Fitting a minibinder to a bacterial acylphosphatase

A tyrosine in a surface loop is the landmark of this site on the target, a bacterial acylphosphatase. A helix follows that loop, and a second loop carrying a pair of prolines lies nearby. The binder is a 68-residue minibinder. Nothing here is measured in an experiment: all structures and effects on binding are a model's predictions.

Target sequence: MTFKRWKLIISGRVQGVYYRASAQAQANELGIVGYTRNLADGNVEIVAEGNENQLKKLESWCREGPPAASVNSVEVEKQDVTGEFASFGIRR

Starting binder sequence: NALAAAEEDLDEVEVDDDPKELKNFIKHEPAYKKQLERALANPSQGRWEAKFIIKIFRMAKEYEAAQQ

The predicted pose of the binder on its target:
Amino acid sequence: MTFKRWKLIISGRVQGVYYRASAQAQANELGIVGYTRNLADGNVEIVAEGNENQLKKLESWCREGPPAASVNSVEVEKQDVTGEFASFGIRR
Amino acid sequence: NALAAAEEDLDEVEVDDDPKELKNFIKHEPAYKKQLERALANPSQGRWEAKFIIKIFRMAKEYEAAQQ
Repeated sequence: MTFKRWKLIISGRVQGVYYRASAQAQANELGIVGYTRNLADGNVEIVAEGNENQLKKLESWCREGPPAASVNSVEVEKQDVTGEFASFGIRR
Repeated sequence: NALAAAEEDLDEVEVDDDPKELKNFIKHEPAYKKQLERALANPSQGRWEAKFIIKIFRMAKEYEAAQQ
């Protein structure tokens, strides 16, 4: 299995609903490193590095989100791995 | 026990105490309680999930007390 990097942009009612904390918990359970942050346009950004199976599971969760969220779409952009992350963090 | 284990390292979890997020959490408390129960029943796969939900429940309780 090869290490991959995906950028996910989550749209909907996804800020103010503990989406980032929930995403961090999911990433930690899956062994994914990276970060998540709120964007000024109301979206949530996730940058994740892991194997493809892990990333697919994270994407599947992202389309559901935590109970308070209402997810409209998840866009995935595949990027080149940087290896820059040691954990999965929340950024502002 | 699974509950005690989940409570030991809550400092590992960073959770926002934003009133808007806390109000939304409280509004959806039954769903989060069910999610917590599921995580505690399977601690090897639900460790992080249990920790963050427990921490938010504690913060929500403090928030509600402060509103009186």

The landmark tyrosine is the target's Y18. Each mutant carries one substitution in the binder and is made from, and compared with, the best design so far, which at first is the starting design.

The binder's W48, in helix 3, rests against the target's A25, N28 and E29, and its backbone hydrogen-bonds to E29. In terms of predicted binding, is W48F an improvement or a regression?

Result: Neither; it performs about on par and is not kept. Phenylalanine makes the same contacts, so a smaller aromatic ring seems sufficient in this design.

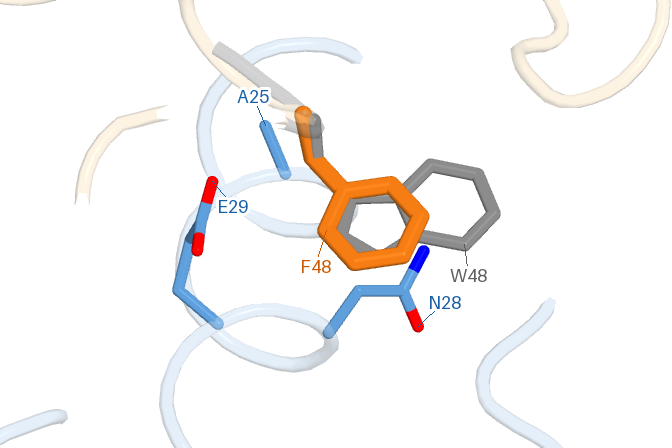
W48F beside the target's A25, N28 and E29, with the old side chain in gray, the new one in orange and target residues in blue. Only one of the repeated predictions is pictured each time, with dashes for its possible hydrogen bonds; some don't hold up in repeat predictions, and the text doesn't count them.

The binder's G46, also in helix 3, just grazes the target's E29. Is binding predicted to be better after G46Q, or not?

Result: Not better; it is essentially unchanged, and G46 stays. The glutamine finds no lasting partner on the target, which may be why the added side chain brings nothing.

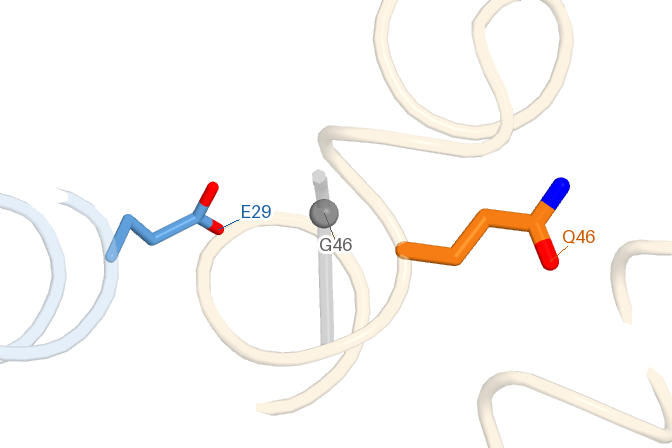
G46Q shown with the target's E29.

In helix 2, the binder's F25 lies against the target's Y18. Is F25L expected to hurt or help binding?

Result: It hurts, and F25 stays. The model cannot place this mutant on the target with confidence. Leucine is hydrophobic too, so the likely loss is the broad, flat ring that phenylalanine offers to the tyrosine.

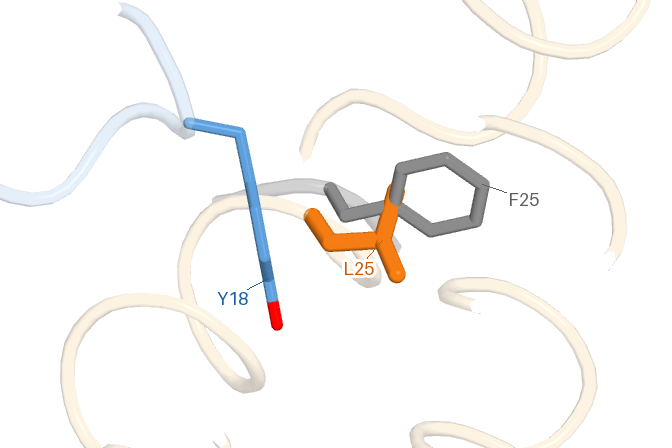
F25L shown with the target's Y18.

The binder's loop residue D17 has no consistent contact with the target. In which direction, if any, does D17G move predicted binding?

Result: There is no clear shift, and D17 stays. Glycine brushes the target's Y18. The binder's D16 and E21 lose their salt bridges to the target's R20, while E21 gains a hydrogen bond to the backbone of Y18. These changes may roughly cancel.

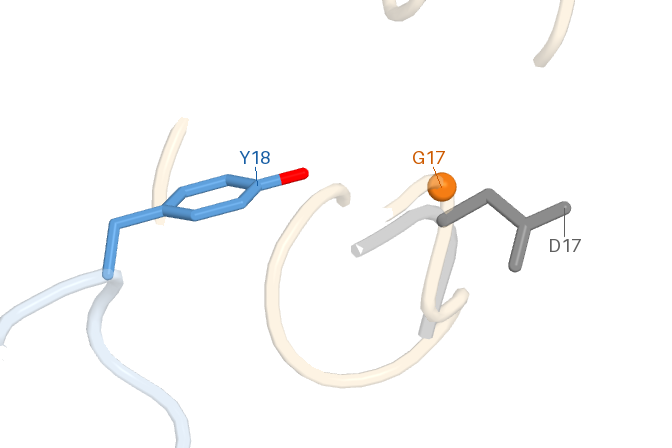
D17G shown with the target's Y18.

The binder's A31, in helix 2, sits against the target's P67. Is A31T a predicted improvement or a regression?

Result: Neither, so A31 remains. Threonine still meets P67, which suggests room for a slightly larger side chain. The salt bridge from the binder's E21 to the target's R20 disappears at no evident cost.

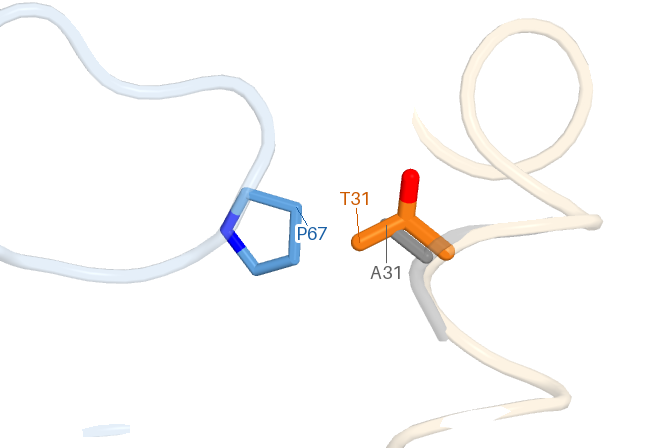
A31T shown with the target's P67.

The binder's L22, in helix 2, is part of the packing around the target's Y18. Is modelled binding better after L22K?

Result: No, it is about the same, and L22 stays. Lysine only skims Y18. The binder's D16 loses its backbone hydrogen bond to Y18, and its E21 loses the salt bridge to the target's R20. In possible compensation, E21 hydrogen-bonds to the Y18 backbone, and the binder's E14 reaches the target's Q24 and I90.

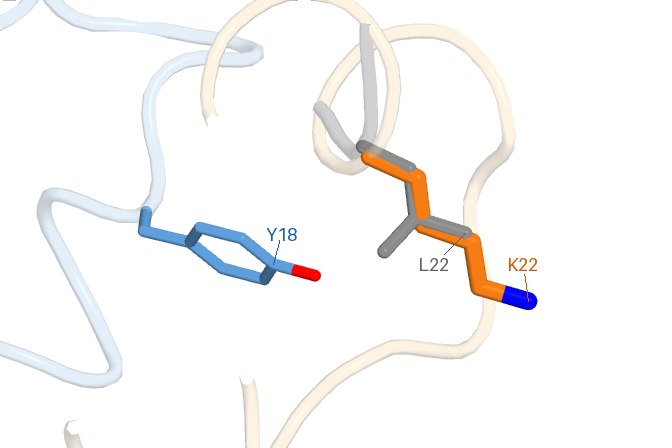
L22K shown with the target's Y18.

The binder's E21, in helix 2, lies against the target's G16 and Y18 and forms a salt bridge with its R20. Does E21V hurt or help predicted binding?

Result: It hurts, and E21 is retained. No reliable bound arrangement emerges. Earlier mutants lose the salt bridge without harm, so that loss alone is an unlikely explanation. Short, branched valine probably lacks glutamate's reach and polar tip at the target loop, and it also suits a helix less well.

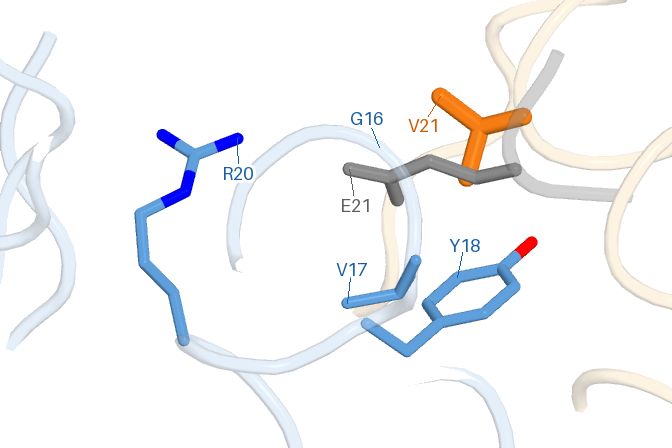
E21V shown with the target's G16, V17, Y18 and R20.

Further along helix 2, the binder's H28 touches the target's A68. Which way, if any, does computed binding move with H28Y?

Result: Neither up nor down to any real degree, and H28 stays. Tyrosine keeps the contact with A68, so either ring appears able to cover this small side chain.

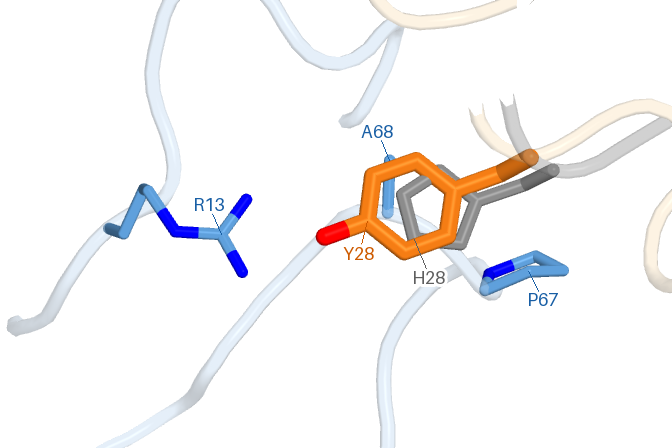
H28Y shown with the target's R13, P67 and A68.

The binder's Y32, in helix 2, leans on the target's P67. For predicted binding, is Y32L an improvement or a regression?

Result: A regression, so Y32 stays. The model is unsure how this mutant sits on the target. Aromatic rings often stack well against proline, and leucine probably cannot supply the same flat face.

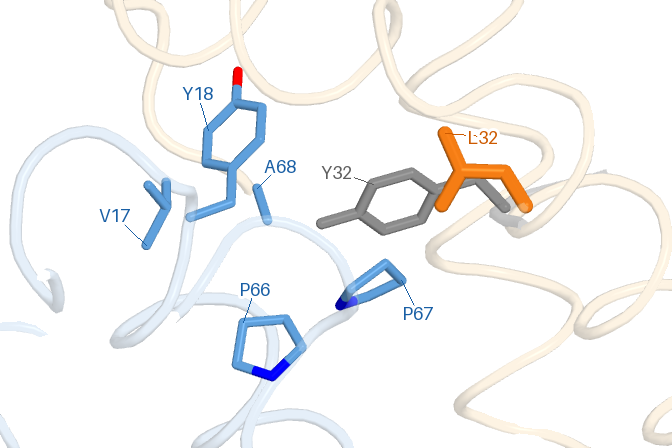
Y32L shown with the target's V17, Y18, P66, P67 and A68.

Back in helix 3, the binder's W48 covers the target's A25, N28 and E29. Is binding expected to be better after W48R, or not?

Result: Not better; it is worse, and W48 stays. No dependable complex is predicted. Although arginine could in principle pair with E29, the tolerance of phenylalanine suggests that this patch prefers an aromatic surface to a flexible, charged chain.

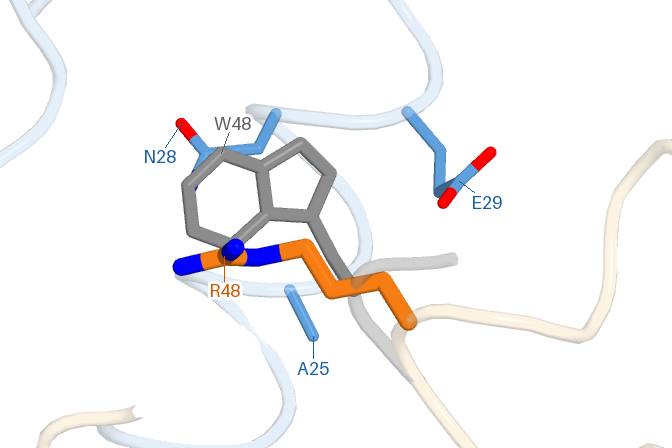
W48R shown with the target's A25, N28 and E29.

The binder's L22, which packs against the target's Y18 from helix 2, now takes a negative charge. Is L22E predicted to hurt or help binding?

Result: Neither, and L22 remains. Glutamate hardly reaches Y18, and the binder's D16 loses its backbone hydrogen bond to that tyrosine, while the binder's E14 gains hydrogen bonds to the target's Q24 and the backbone of its I90. With either charge tolerated, the leucine's packing looks replaceable.

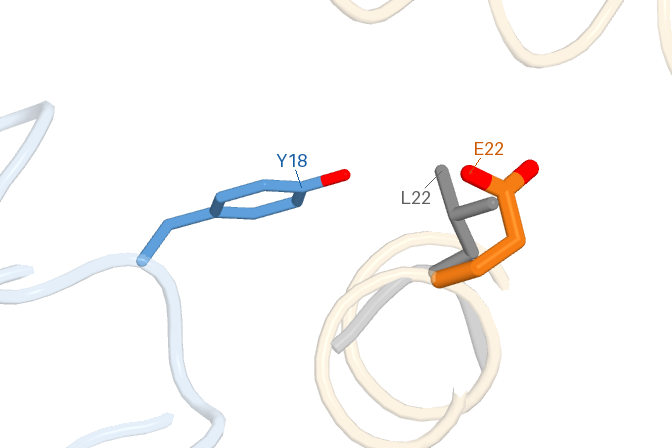
L22E shown with the target's Y18.

The binder's R47, in helix 3, hydrogen-bonds through its backbone to the target's E29. In which direction, if any, does R47A shift modelled binding?

Result: There is no appreciable shift, and R47 stays. Alanine makes the same backbone bond, so the long, positive side chain appears dispensable in this design.

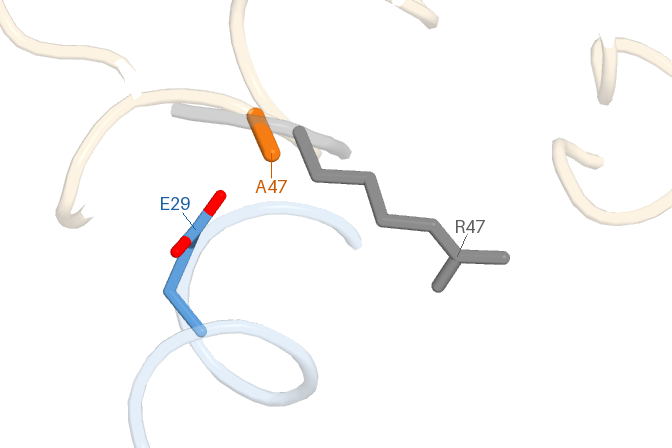
R47A shown with the target's E29.

The binder's E49, in helix 3, makes only glancing contact with the target's A25, Q26 and E29. Is E49Q an improvement or a regression in predicted binding?

Result: An improvement, and this mutant becomes the best design so far. Glutamine settles against Q26, and its backbone hydrogen-bonds to E29. Replacing an acid with a neutral amide of similar size probably relieves repulsion from E29 and lets the helices fit more closely.

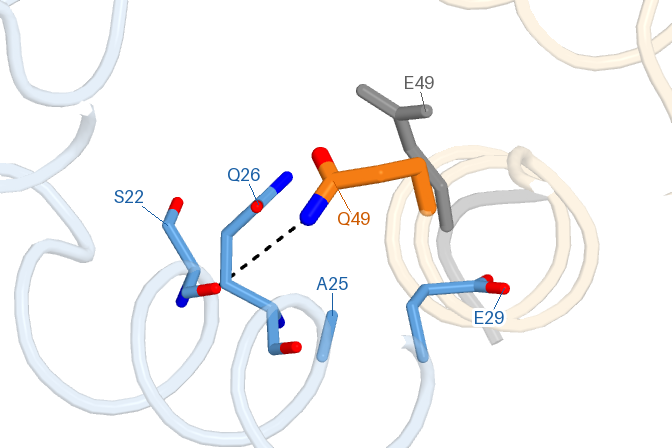
E49Q shown with the target's S22, A25, Q26 and E29.

With E49Q carried forward, the binder's R47 still makes its backbone hydrogen bond to the target's E29. Is computed binding better after R47S?

Result: No, it is worse, and R47 stays. The mutant has no trustworthy placement on the target. Since alanine is tolerated in the starting design, the lost charge is a doubtful explanation. Serine's weaker preference for helices may unsettle the backbone facing E29, though the two mutants also differ at position 49.

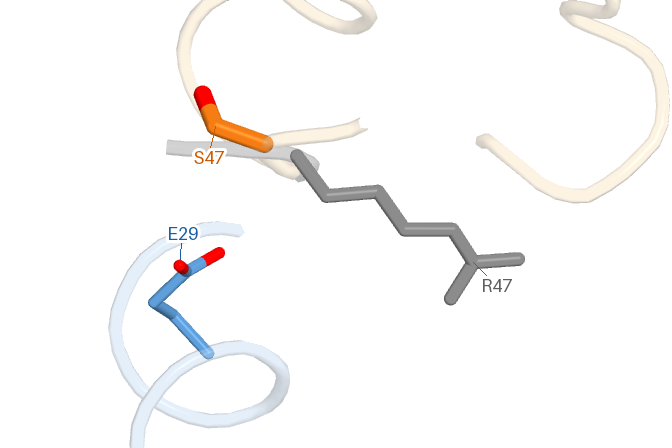
R47S shown with the target's E29.

In helix 2, the binder's F25 still presents its ring to the target's Y18. Does F25Y hurt or help predicted binding?

Result: Neither, so F25 remains. Tyrosine packs against Y18 as well. Set beside the leucine mutant, this suggests that the aromatic ring matters and that an added hydroxyl makes little difference.

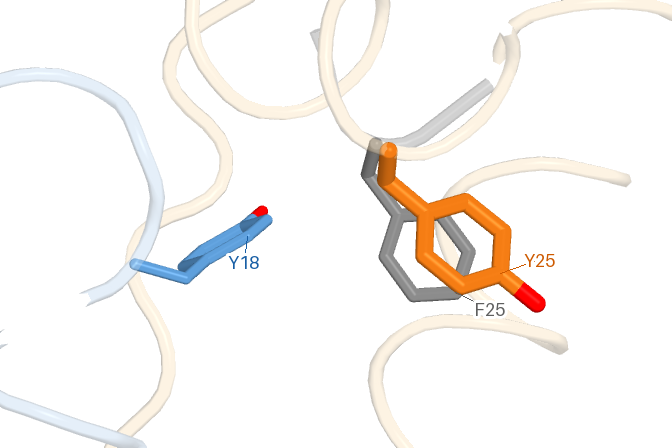
F25Y shown with the target's Y18.

The binder's N24, in helix 2, hydrogen-bonds to the backbone of the target's G16. Which way, if any, is binding expected to move with N24S?

Result: Upward: predicted binding improves, and N24S joins E49Q in the best design so far. Serine keeps the bond to G16 and also nestles against the target's V17. The binder's K20 now touches G16, and its E21 hydrogen-bonds to the backbone of the target's Y18. The shorter side chain may let helix 2 draw nearer to this loop.

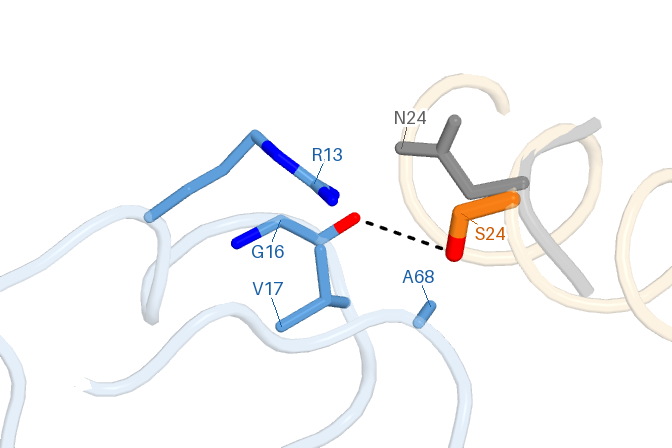
N24S shown with the target's R13, G16, V17 and A68.

The binder's F52, in helix 3, lies across the target's A21, S22 and A25. In terms of modelled binding, is F52M an improvement or a regression?

Result: An improvement, and F52M is carried forward with E49Q and N24S. Methionine touches the same residues, and a backbone hydrogen bond that the binder's G46 has by now formed with the target's E29 is lost, so the contacts do not explain the gain. A flexible chain may simply fit these small residues better than a rigid ring does.

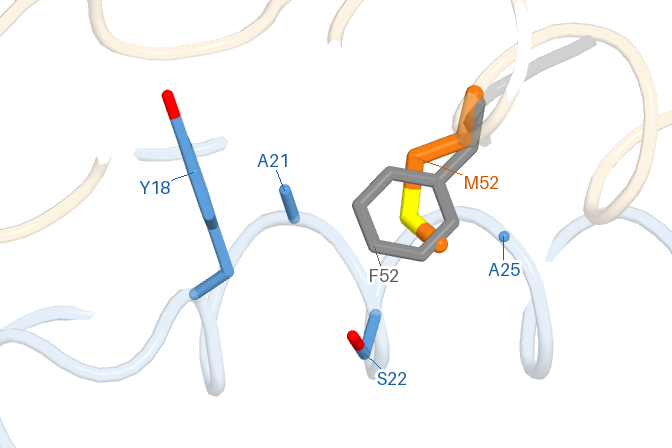
F52M shown with the target's Y18, A21, S22 and A25.

In this updated design, the binder's W48 still covers the target's A25, N28 and E29, with its backbone bonded to E29. Is predicted binding better after W48F here, or not?

Result: Not better; it is far worse, and W48 stays. Phenylalanine keeps the local contacts, but in helix 2 the binder's K20, S24 and H28 lose their packing against the target's G16, V17 and P67, respectively, while the binder's E21 gains a hydrogen bond to the G16 backbone.

The same substitution is neutral in the starting design, so its effect depends on the rest of the sequence. Perhaps tryptophan's bulk matters more for seating the binder once the ring at position 52 is gone, but the two backgrounds differ by three substitutions and none is isolated as the cause.

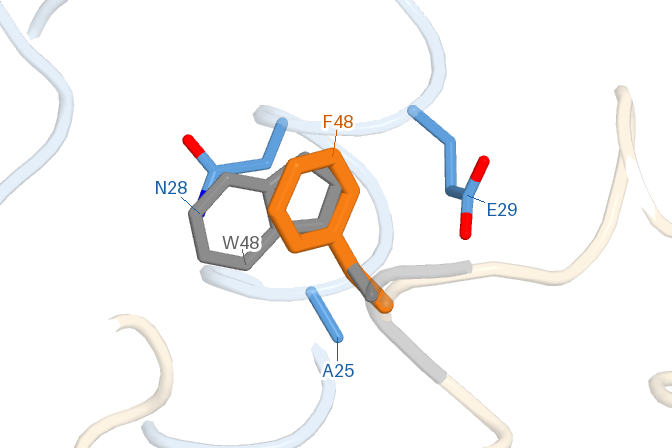
W48F shown with the target's A25, N28 and E29.

The binder's Q49, in helix 3, now meets the target through a backbone hydrogen bond to E29. Is Q49I expected to hurt or help binding?

Result: It hurts greatly, and Q49 stays. The model finds no convincing way to seat this mutant. Isoleucine is uncharged like glutamine, so removing the acid is evidently not enough. Its branched, nonpolar side chain may crowd the bonding backbone or sit poorly beside the target's polar Q26 and E29.

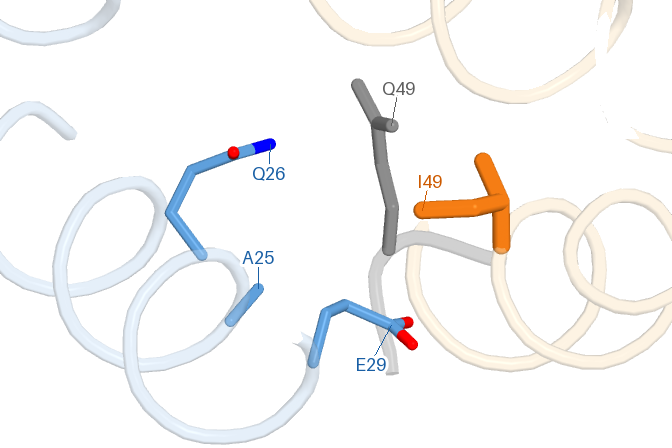
Q49I laid onto the earlier design's pose, with the target's A25, Q26 and E29.

The best design overall carries N24S, E49Q and F52M. It is predicted to bind far better than the starting design, and its interface is modelled with confidence.

Final binder sequence: NALAAAEEDLDEVEVDDDPKELKSFIKHEPAYKKQLERALANPSQGRWQAKMIIKIFRMAKEYEAAQQ

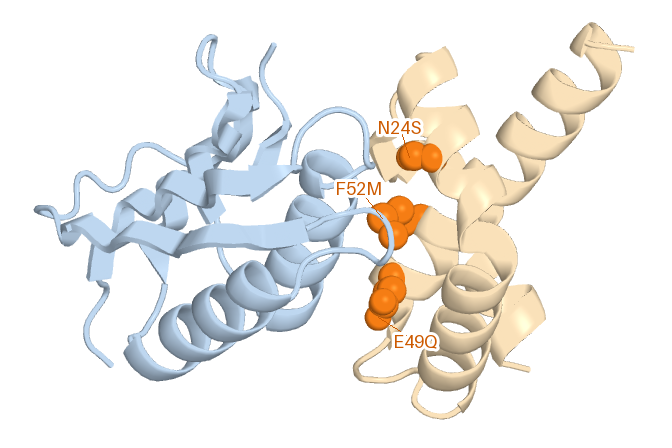
The whole final complex, with the target in pale blue, the binder in pale orange and the side chains that differ from the start as orange spheres.

Around the target's Y18, the predictions favor an aromatic ring at binder position 25, either phenylalanine or tyrosine, with the binder's D16 and I56 also in contact. They favor glutamate at binder position 21, which reaches the backbone of the target's V17 and Y18 and pairs with its R20, and a small hydrogen-bonding serine at position 24, facing the target's G16 and V17. Against the target's P67, they favor the tyrosine ring at binder position 32.

Along the target's helix, the predictions favor tryptophan at binder position 48, neutral, polar glutamine at 49 and flexible, hydrophobic methionine at 52. The target's E29 is held by the backbone of binder residues 47 to 49, so side chains there probably need to preserve the local shape.

The predictions argue against leucine in place of the rings at binder positions 25 and 32, valine at 21, serine at 47, arginine at 48, and glutamate or isoleucine at 49. Binder positions 17, 22, 28, 31 and 46 tolerate the substitutions tried in the starting design. As W48F shows, however, a substitution predicted to be harmless in one design needs checking again once other positions change.